Designing a minibinder for a putative phosphoglycerate mutase

The starting design is a 93-residue minibinder that rests two of its helices against a largely helical patch on a putative phosphoglycerate mutase from Rhodospirillales. The structures and binding effects described here may be plausible, but all are computed and none is measured.

Target sequence: MPMQLLRQTFYFLRHGETDWNRIGLVQGRVNMPLNGTGLAQARAARDLLRDAGIGTICTSPLDRAQLTADIIAAGLHVPVRVIDNLRECGFGAREGHPKGAWYDAWRNGTTPAGAERFPAFLERALDGLNEALSCPGPVLIVAHGGIYGAIERFAGIARRERIPNGVPLFHAPPPKPLLAWRRQQIAGFAAA

Starting binder: MIDLITADIIIIFRFAGMSEKKLEKLLKRLLELIKNGDMEEFRKIAEEYKEKNKVIYDYLMLVVEAAPDIPPEELEKLKDKGYVDRHLEKFKK

This is the structural model for those sequences.
């Protein structure tokens, strides 16, 4: 059976920037904190989402995601739920190193030492995403680049090489099953 | 503006594990400094966190940078003696 996202509209937000994002290092399970830019991004995302009608915020347990979600929630006055399966992929020996050819190799079945296998990551990411999508909506999901890669795959959306930190992306289910989901970036969060 | 700055301080300090008693005392002090425009003293407090908690330090420095742009009408909210207690009650309990 092909695994599918539950059919509910949602916003996705990659957590605010950390110092390892700024210098291009893979974080995985390393619990890097938000940097000053990341804090500003969380505040800006809060402003952008003010009128989005969000009913529930669901977040990864990692500090960078939880703090981003908590900052946004203060302006929206909605519940925040921590969902363990929304945490970033464990990249084991590659944590603290740049992306490279190993990343595509990982997606094709060559698992770095200590990393999650790609199929196992997809399966638990879908479980976490569907736990979030079962909440009263529209749902805001605050998580990571790897989790967004899983969203793209299950939603049938073209792979984006890099999503920016702190920029909300709206998603709506297609009118019929098996068609691609619609994605829309929320305007006004341009880096000048 | 000042209401969201207050909320952010509460959220970040609780996230850092600060006791409620210490949070209340520090929040009152920080907001008093903002109200009076004493950002030199505010910065000195922020610097105490540079090595202790970078997230607190980074956020307080964002406040230092924003403070000149806080409208006077927002600062008037800080004259209300119940302001801090209401915000502590409102955000996360």
């Amino acid at each position: 059976m092909p695994m599918q996202l539950l059919r509910q509209t949602f916003y996705f937000l990659r957590h605010g920037e950390t110092d390892w994002n700024r210098i291009g290092l893979v974080q995985g399970r390393v619990n890097m904190p938000l940097n000053g830019t990341g804090l500003a991004q969380a505040r800006a995302a809060r402003d952008l989402l003010r009128d989005a009608g969000i009913g529930t915020i669901c977040t990864s347990p990692l500090d960078r995601a939880q703090l981003t979600a908590d900052i946004i929630a203060a302006g929206l006055h909605v519940p925040v739920r921590v969902i363990d399966n929304l945490r970033e992929c464990g990249f084991g020996a590659r944590e603290g190193h740049p992306k490279g050819a190993w990343y595509d190799a990982w997606r094709n079945g060559t698992t770095p030492a200590g990393a999650e296998r790609f199929p196992a990551f997809l399966e638990r990411a879908l479980d976490g995403l569907n736990e979030a999508l079962s909440c009263p909506g529209p749902v805001l999901i605050v998580a990571h680049g790897g989790i967004y890669g899983a969203i793209e795959r299950f939603a049938g959306i073209a792979r984006r090489e890099r999503i920016p930190n702190g920029v909300p992306l709206f998603h709506a289910p297609p009118p019929k099953p098996l068609l691609a989901w619609r994605r829309q970036q929320i305007a006004g969060f341009a880096a000048a | 503006m000042i209401d969201l700055i207050t909320a952010d301080i509460i959220i970040i300090f609780r996230f850092a594990g600060m006791s409620e008693k210490k949070l209340e005392k520090l929040l009152k002090r920080l907001l008093e400094l903002i109200k009076n425009g004493d950002m030199e003293e505010f910065r000195k407090i922020a610097e105490e966190y540079k090595e202790k908690n970078k997230v607190i330090y980074d956020y307080l420095m964002l406040v230092v940078e924003a403070a000149p742009d806080i409208p006077p009408e927002e600062l008037e909210k800080l004259k209300d003696k119940g302001y801090v207690d209401r915000h502590l009650e409102k955000f996360k309990k």

On binder helix 1, Leu4 lies against the target's Arg46, Asp8 forms salt bridges with Arg43 and Arg46, Ile11 meets Asp70, and Phe15 rests on Asp63, Gln66 and Leu67. On binder helix 4, Val55 and Leu62 touch the target's Leu39, while Asp58 hydrogen-bonds to the backbone of Gly36. The binder's Phe91, in a loop, contacts the target's Ala74.

Each mutant carries one swap in the binder and is compared with the reference, meaning the best design up to that point.

Mutant 1. The binder's Leu4, on helix 1, packs against the target's Arg46. What does L4I, a swap to an isomer of leucine, do? Result: Predicted affinity falls sharply. The mutant cannot be placed on the target with confidence. Isoleucine is equally hydrophobic but branches nearer the backbone, which suggests that shape matters at this position.

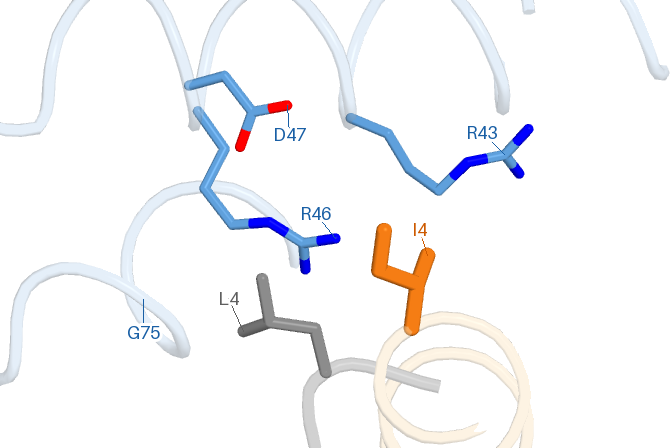
The L4I swap near target Arg43, Arg46, Asp47 and Gly75, with the old side chain gray, the new one orange and target residues blue. Dashes in these pictures mark polar contacts in a single prediction; the description keeps to bonds found in a majority of the models.

Mutant 2. On helix 4, the binder's Asp58 sits against the target's Gly36 and hydrogen-bonds to its backbone. How does the hydrophobic swap D58I fare? Result: It is strongly disfavored by the calculation, and no reliable pose emerges. An isoleucine side chain cannot accept a hydrogen bond, so it probably leaves a polar backbone group without its partner.

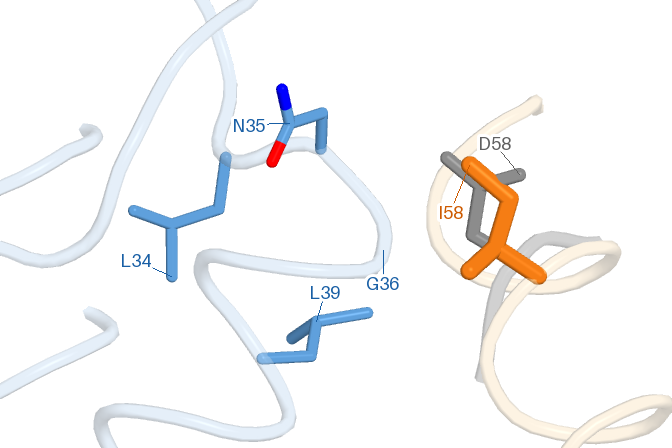
D58I beside target Leu34, Asn35, Gly36 and Leu39.

Mutant 3. Leucine is closer in outline to aspartate. What happens when D58L puts it in place of the binder residue that bonds to target Gly36? Result: Predicted affinity drops steeply, and the binding mode is uncertain. With both hydrophobic shapes losing, the likely cause is the missing hydrogen bond.

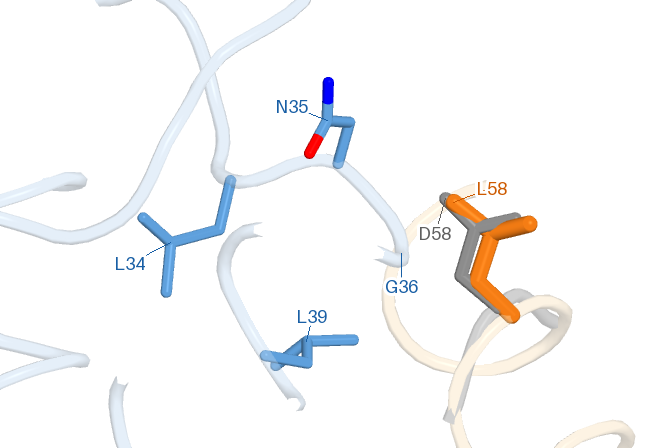
D58L with target Leu34, Asn35, Gly36 and Leu39.

Mutant 4. The ring of the binder's Phe15, on helix 1, lies on the target's Asp63, Gln66 and Leu67. What is the effect of F15I? Result: The calculation heavily disfavors it and finds no convincing placement. Isoleucine is shorter and lacks a flat face, so it may be unable to cover the surface that the ring spans.

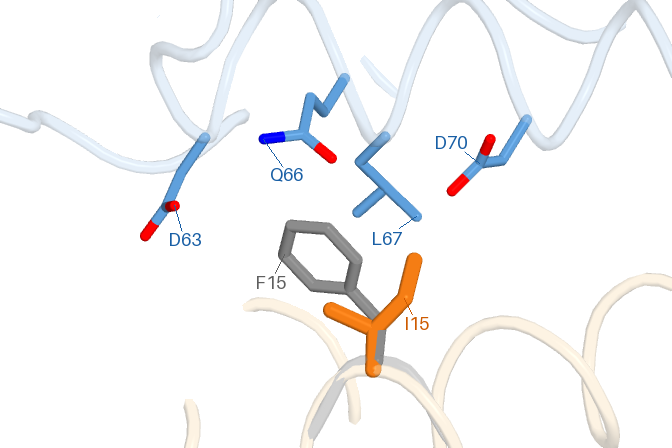
F15I, overlaid on the reference's pose, near target Asp63, Gln66, Leu67 and Asp70.

Mutant 5. F15Y adds a hydroxyl to that same binder ring, next to target Asp63, Gln66 and Leu67. Which way does the prediction move? Result: Predicted affinity rises. Tyr15 packs on the target's Asp63 and Leu67 and gains a hydrogen bond to Asp63. Tyrosine seems to suit this mixed surface, offering a ring to the leucine and a donor to the carboxylate. F15Y is carried forward in the new reference.

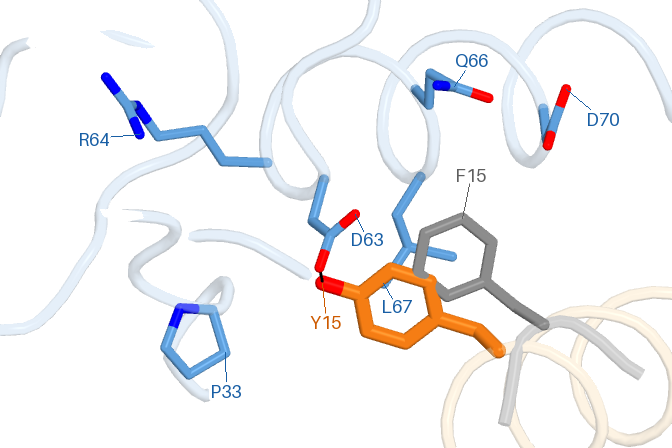
F15Y among target Pro33, Asp63, Arg64, Gln66, Leu67 and Asp70.

Mutant 6. The binder's Asp8, on helix 1, forms salt bridges with the target's Arg43 and Arg46. What follows from D8N, which keeps the size and removes the charge? Result: There is a large fall in predicted affinity, with no dependable pose. Asparagine can still hydrogen-bond, so the negative charge appears to be what these arginines require.

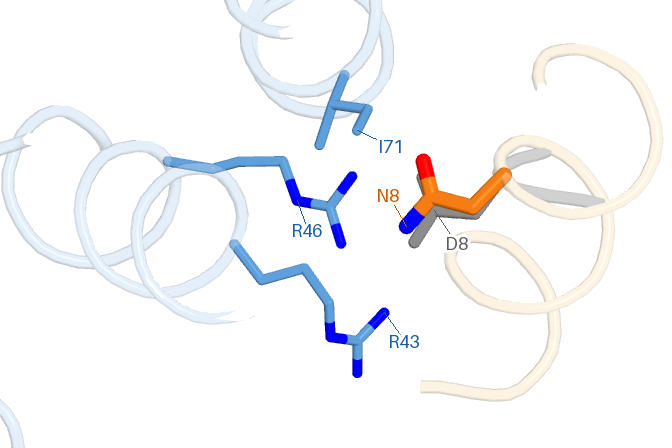
D8N, overlaid on the reference's pose, with target Arg43, Arg46 and Ile71.

Mutant 7. L4G removes the binder side chain that leans on the target's Arg46. How does the mutant compare with the reference? Result: Its predicted affinity is far lower. Gly4 only grazes Arg46. The lost packing is a likely cause, and glycine's flexibility may also loosen the start of the helix.

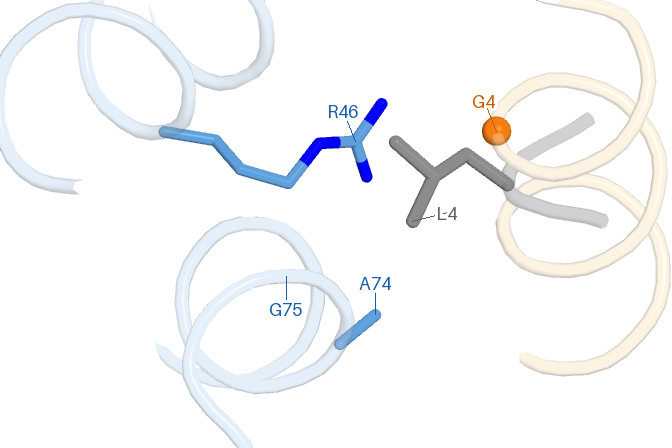
L4G near target Arg46, Ala74 and Gly75.

Mutant 8. D8W puts a large aromatic ring where the binder's Asp8 pairs with target Arg43 and Arg46. What does the calculation make of it? Result: The swap is strongly disfavored, and the complex cannot be modelled with confidence. Tryptophan can stack on arginine, but like asparagine it offers no negative charge, and its bulk may add crowding.

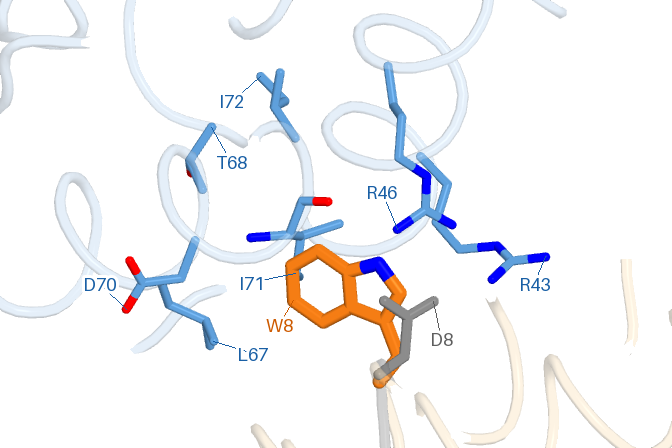
D8W, overlaid on the reference's pose, amid target Arg43, Arg46, Leu67, Asp70 and Ile71.

Mutant 9. L4Q offers the target's Arg46 a polar amide instead of the binder's packed leucine. What is the outcome? Result: Predicted affinity falls a long way, and no trustworthy pose is found. Glutamine presumably cannot reproduce leucine's compact, nonpolar fit against the arginine.

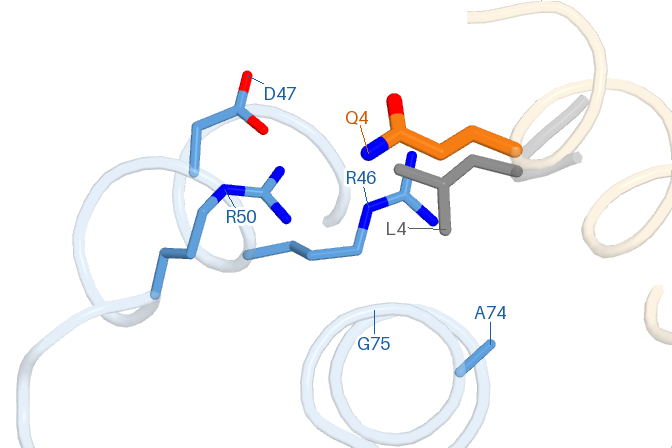
L4Q with target Arg46, Asp47, Arg50, Ala74 and Gly75.

Mutant 10. The binder's Lys54, on helix 4, just brushes the target's Asp19 and Asn35. What does the charge reversal K54D bring? Result: Predicted affinity falls, though less severely than in the earlier losses. Asp54 makes no lasting contact with the target, while the binder's Ile12 now packs on target Leu39 and Ile71. A negative charge near the target's Asp19 may cost more than that packing returns.

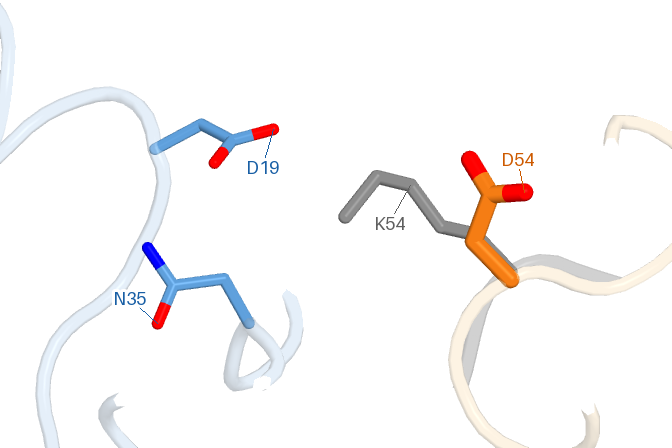
K54D near target Asp19 and Asn35.

Mutant 11. The binder's Ile12, on helix 1, lightly touches the target's hydrophobic Leu39, Leu67 and Ile71. How is I12L received? Result: The calculation strongly disfavors it, leaving the pose in doubt. Such faint contacts do not readily explain so large a loss. Isoleucine's particular shape may help to seat the helix.

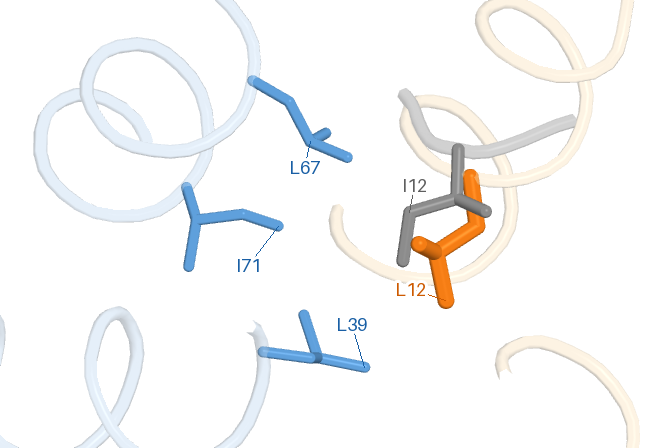
I12L facing target Leu39, Leu67 and Ile71.

Mutant 12. L4M exchanges the binder's leucine, packed on target Arg46, for a longer and more flexible hydrophobic chain. Does predicted affinity rise or fall? Result: It falls sharply. Yet Met4 packs on the target's Arg46 and Gly75, binder Ile12 packs on target Ile71, and binder Lys54 forms a salt bridge with target Asp19. These contacts do not account for the loss, a reminder that added contacts need not mean a better design.

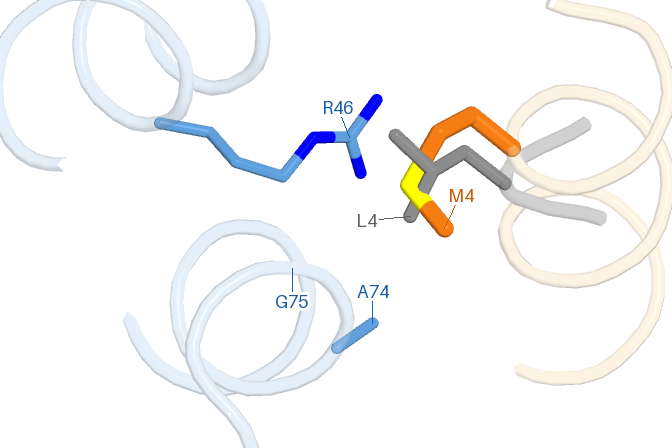
L4M beside target Arg46, Ala74 and Gly75.

Mutant 13. I12R places a long, charged side chain where the binder's Ile12 skims target Leu39, Leu67 and Ile71. What happens? Result: Predicted affinity drops greatly, and the mutant has no well-defined placement. Burying a charge among those nonpolar residues is probably costly, although the loss with leucine suggests that fit matters too.

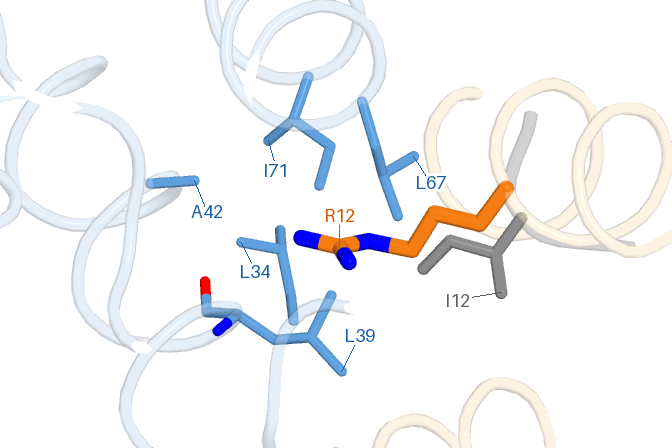
I12R, overlaid on the reference's pose, with target Leu34, Leu39, Ala42, Leu67 and Ile71.

Mutant 14. In the reference, the binder's Val55 on helix 4 nestles against the target's Pro33 and Leu39. What comes of V55G? Result: This mutant is heavily disfavored by the calculation and yields no reliable pose. Glycine probably leaves a gap at a hydrophobic contact, and it may weaken the helix that also carries the binder's Asp58.

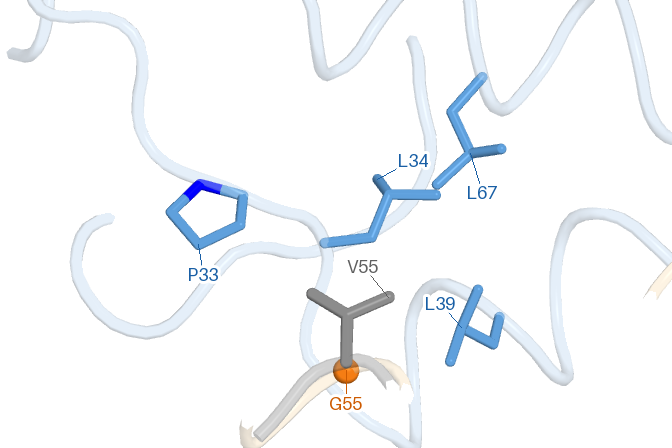
V55G near target Pro33, Leu34, Leu39 and Leu67.

Mutant 15. Near the binder's C-terminus, the loop residue Phe91 rests on the target's Ala74. How does the smaller side chain of F91I fare? Result: The swap is favored by the calculation. Ile91 has no persistent target contact, but the binder's Tyr59 now packs on target Arg43. The benefit may be indirect, with removal of the ring letting helix 4 settle differently, though the contacts do not establish this. The reference now carries F15Y/F91I.

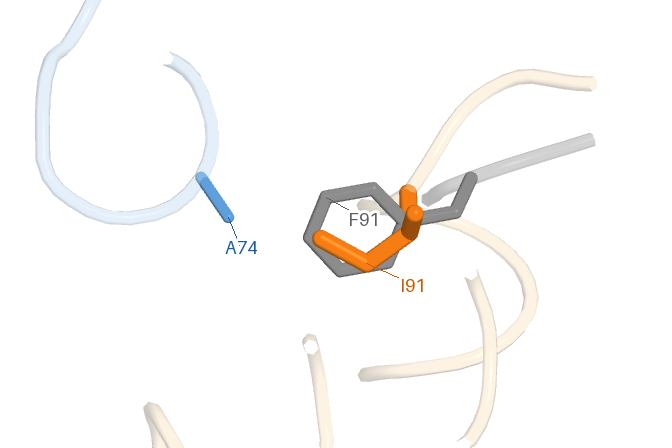
F91I with target Ala74.

Mutant 16. In the updated reference, the binder's Asp58 still lies against target Gly36 and bonds to its backbone. What does D58L do in this background? Result: Predicted affinity again falls steeply, with an uncertain pose. The swaps adopted since the earlier test evidently do not make up for losing the backbone hydrogen bond.

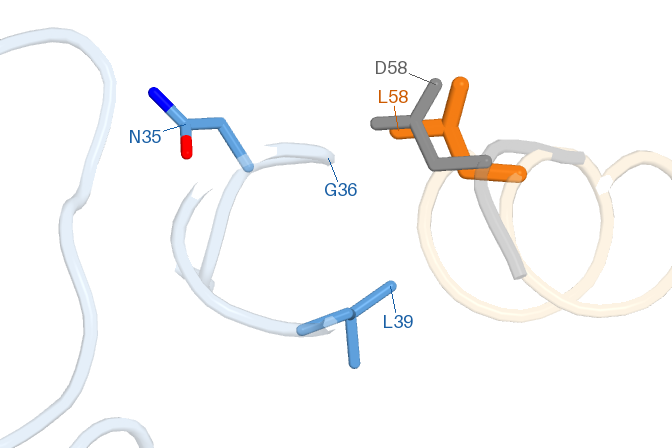
D58L beside target Asn35, Gly36 and Leu39.

Mutant 17. L4R sets an arginine where the binder's Leu4 packs on the target's Arg46. Which way does the calculation go? Result: It strongly disfavors the mutant and cannot settle on a pose. Repulsion between like charges may contribute, but uncharged replacements lose too, so the common factor seems to be the loss of leucine's fit.

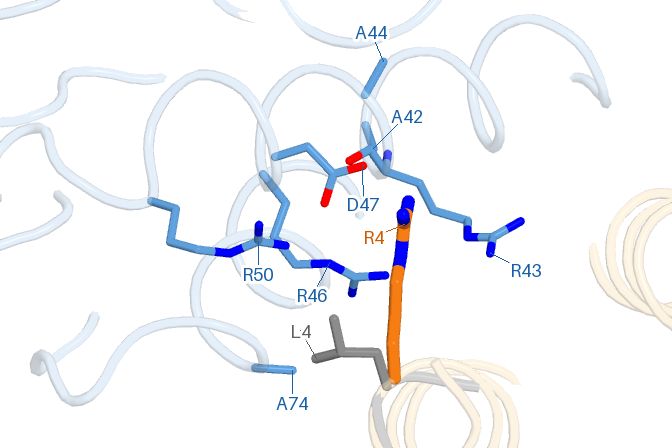
L4R, overlaid on the reference's pose, near target Arg43, Arg46, Asp47, Arg50 and Ala74.

Mutant 18. The binder's Ala66, on helix 4, makes no regular contact with the target. What is the effect of the longer, acidic side chain in A66E? Result: Predicted affinity rises sharply. Glu66 forms a salt bridge with the target's Arg43, which the binder's Asp8 also engages. Glutamate apparently has the reach and charge to hold that arginine from a second helix. A66E joins the reference.

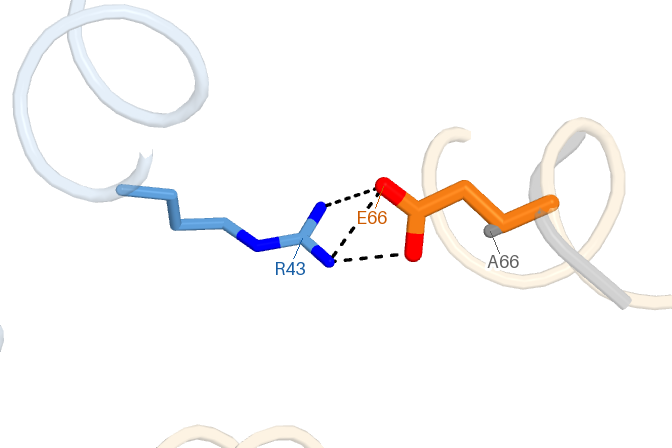
A66E with target Arg43.

The best design overall is F15Y/A66E/F91I. Its predicted affinity is far above that of the starting design, and its interface is modelled with confidence.

Final binder: MIDLITADIIIIFRYAGMSEKKLEKLLKRLLELIKNGDMEEFRKIAEEYKEKNKVIYDYLMLVVEEAPDIPPEELEKLKDKGYVDRHLEKIKK

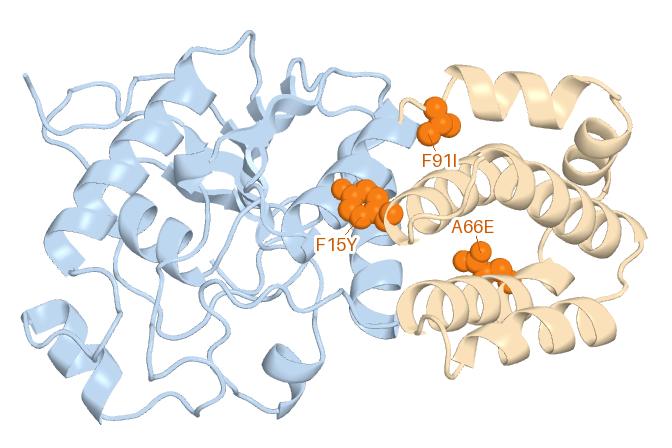
The whole final complex, with the target pale blue, the binder pale orange and the side chains that differ from the start as orange spheres.

For this target, the predictions favor acidic side chains facing its arginines. Binder Asp8 pairs with target Arg43 and Arg46, and binder Glu66 adds a salt bridge to Arg43, against which binder Tyr59 also packs. On binder helix 4, they favor keeping the hydrogen bond from Asp58 to the target's Gly36 backbone.

Position 15 does best with an aromatic ring bearing a hydroxyl. In the final model, binder Tyr15 lies on target Gln66, Leu67 and Asp70 and hydrogen-bonds to Asp70 and to the backbone of Gln66 and Leu67. Its earlier bond to Asp63 is absent, so the exact partner is less certain than the preference for tyrosine.

The nonpolar positions appear to need particular shapes: binder Leu4 against target Arg46, Val55 against Leu39, and Ile12 near Leu39, Leu67 and Ile71. Binder Ile11 and Leu62 also pack on the target but remain untested. At position 91, isoleucine is favored over phenylalanine despite making no steady contact.

The predictions argue against removing the charge at binder position 8, making 58 hydrophobic, dropping the ring at 15, making 54 acidic or cutting 55 back to glycine. They also disfavor every replacement tried at positions 4 and 12, even the exchange of leucine for isoleucine or the reverse.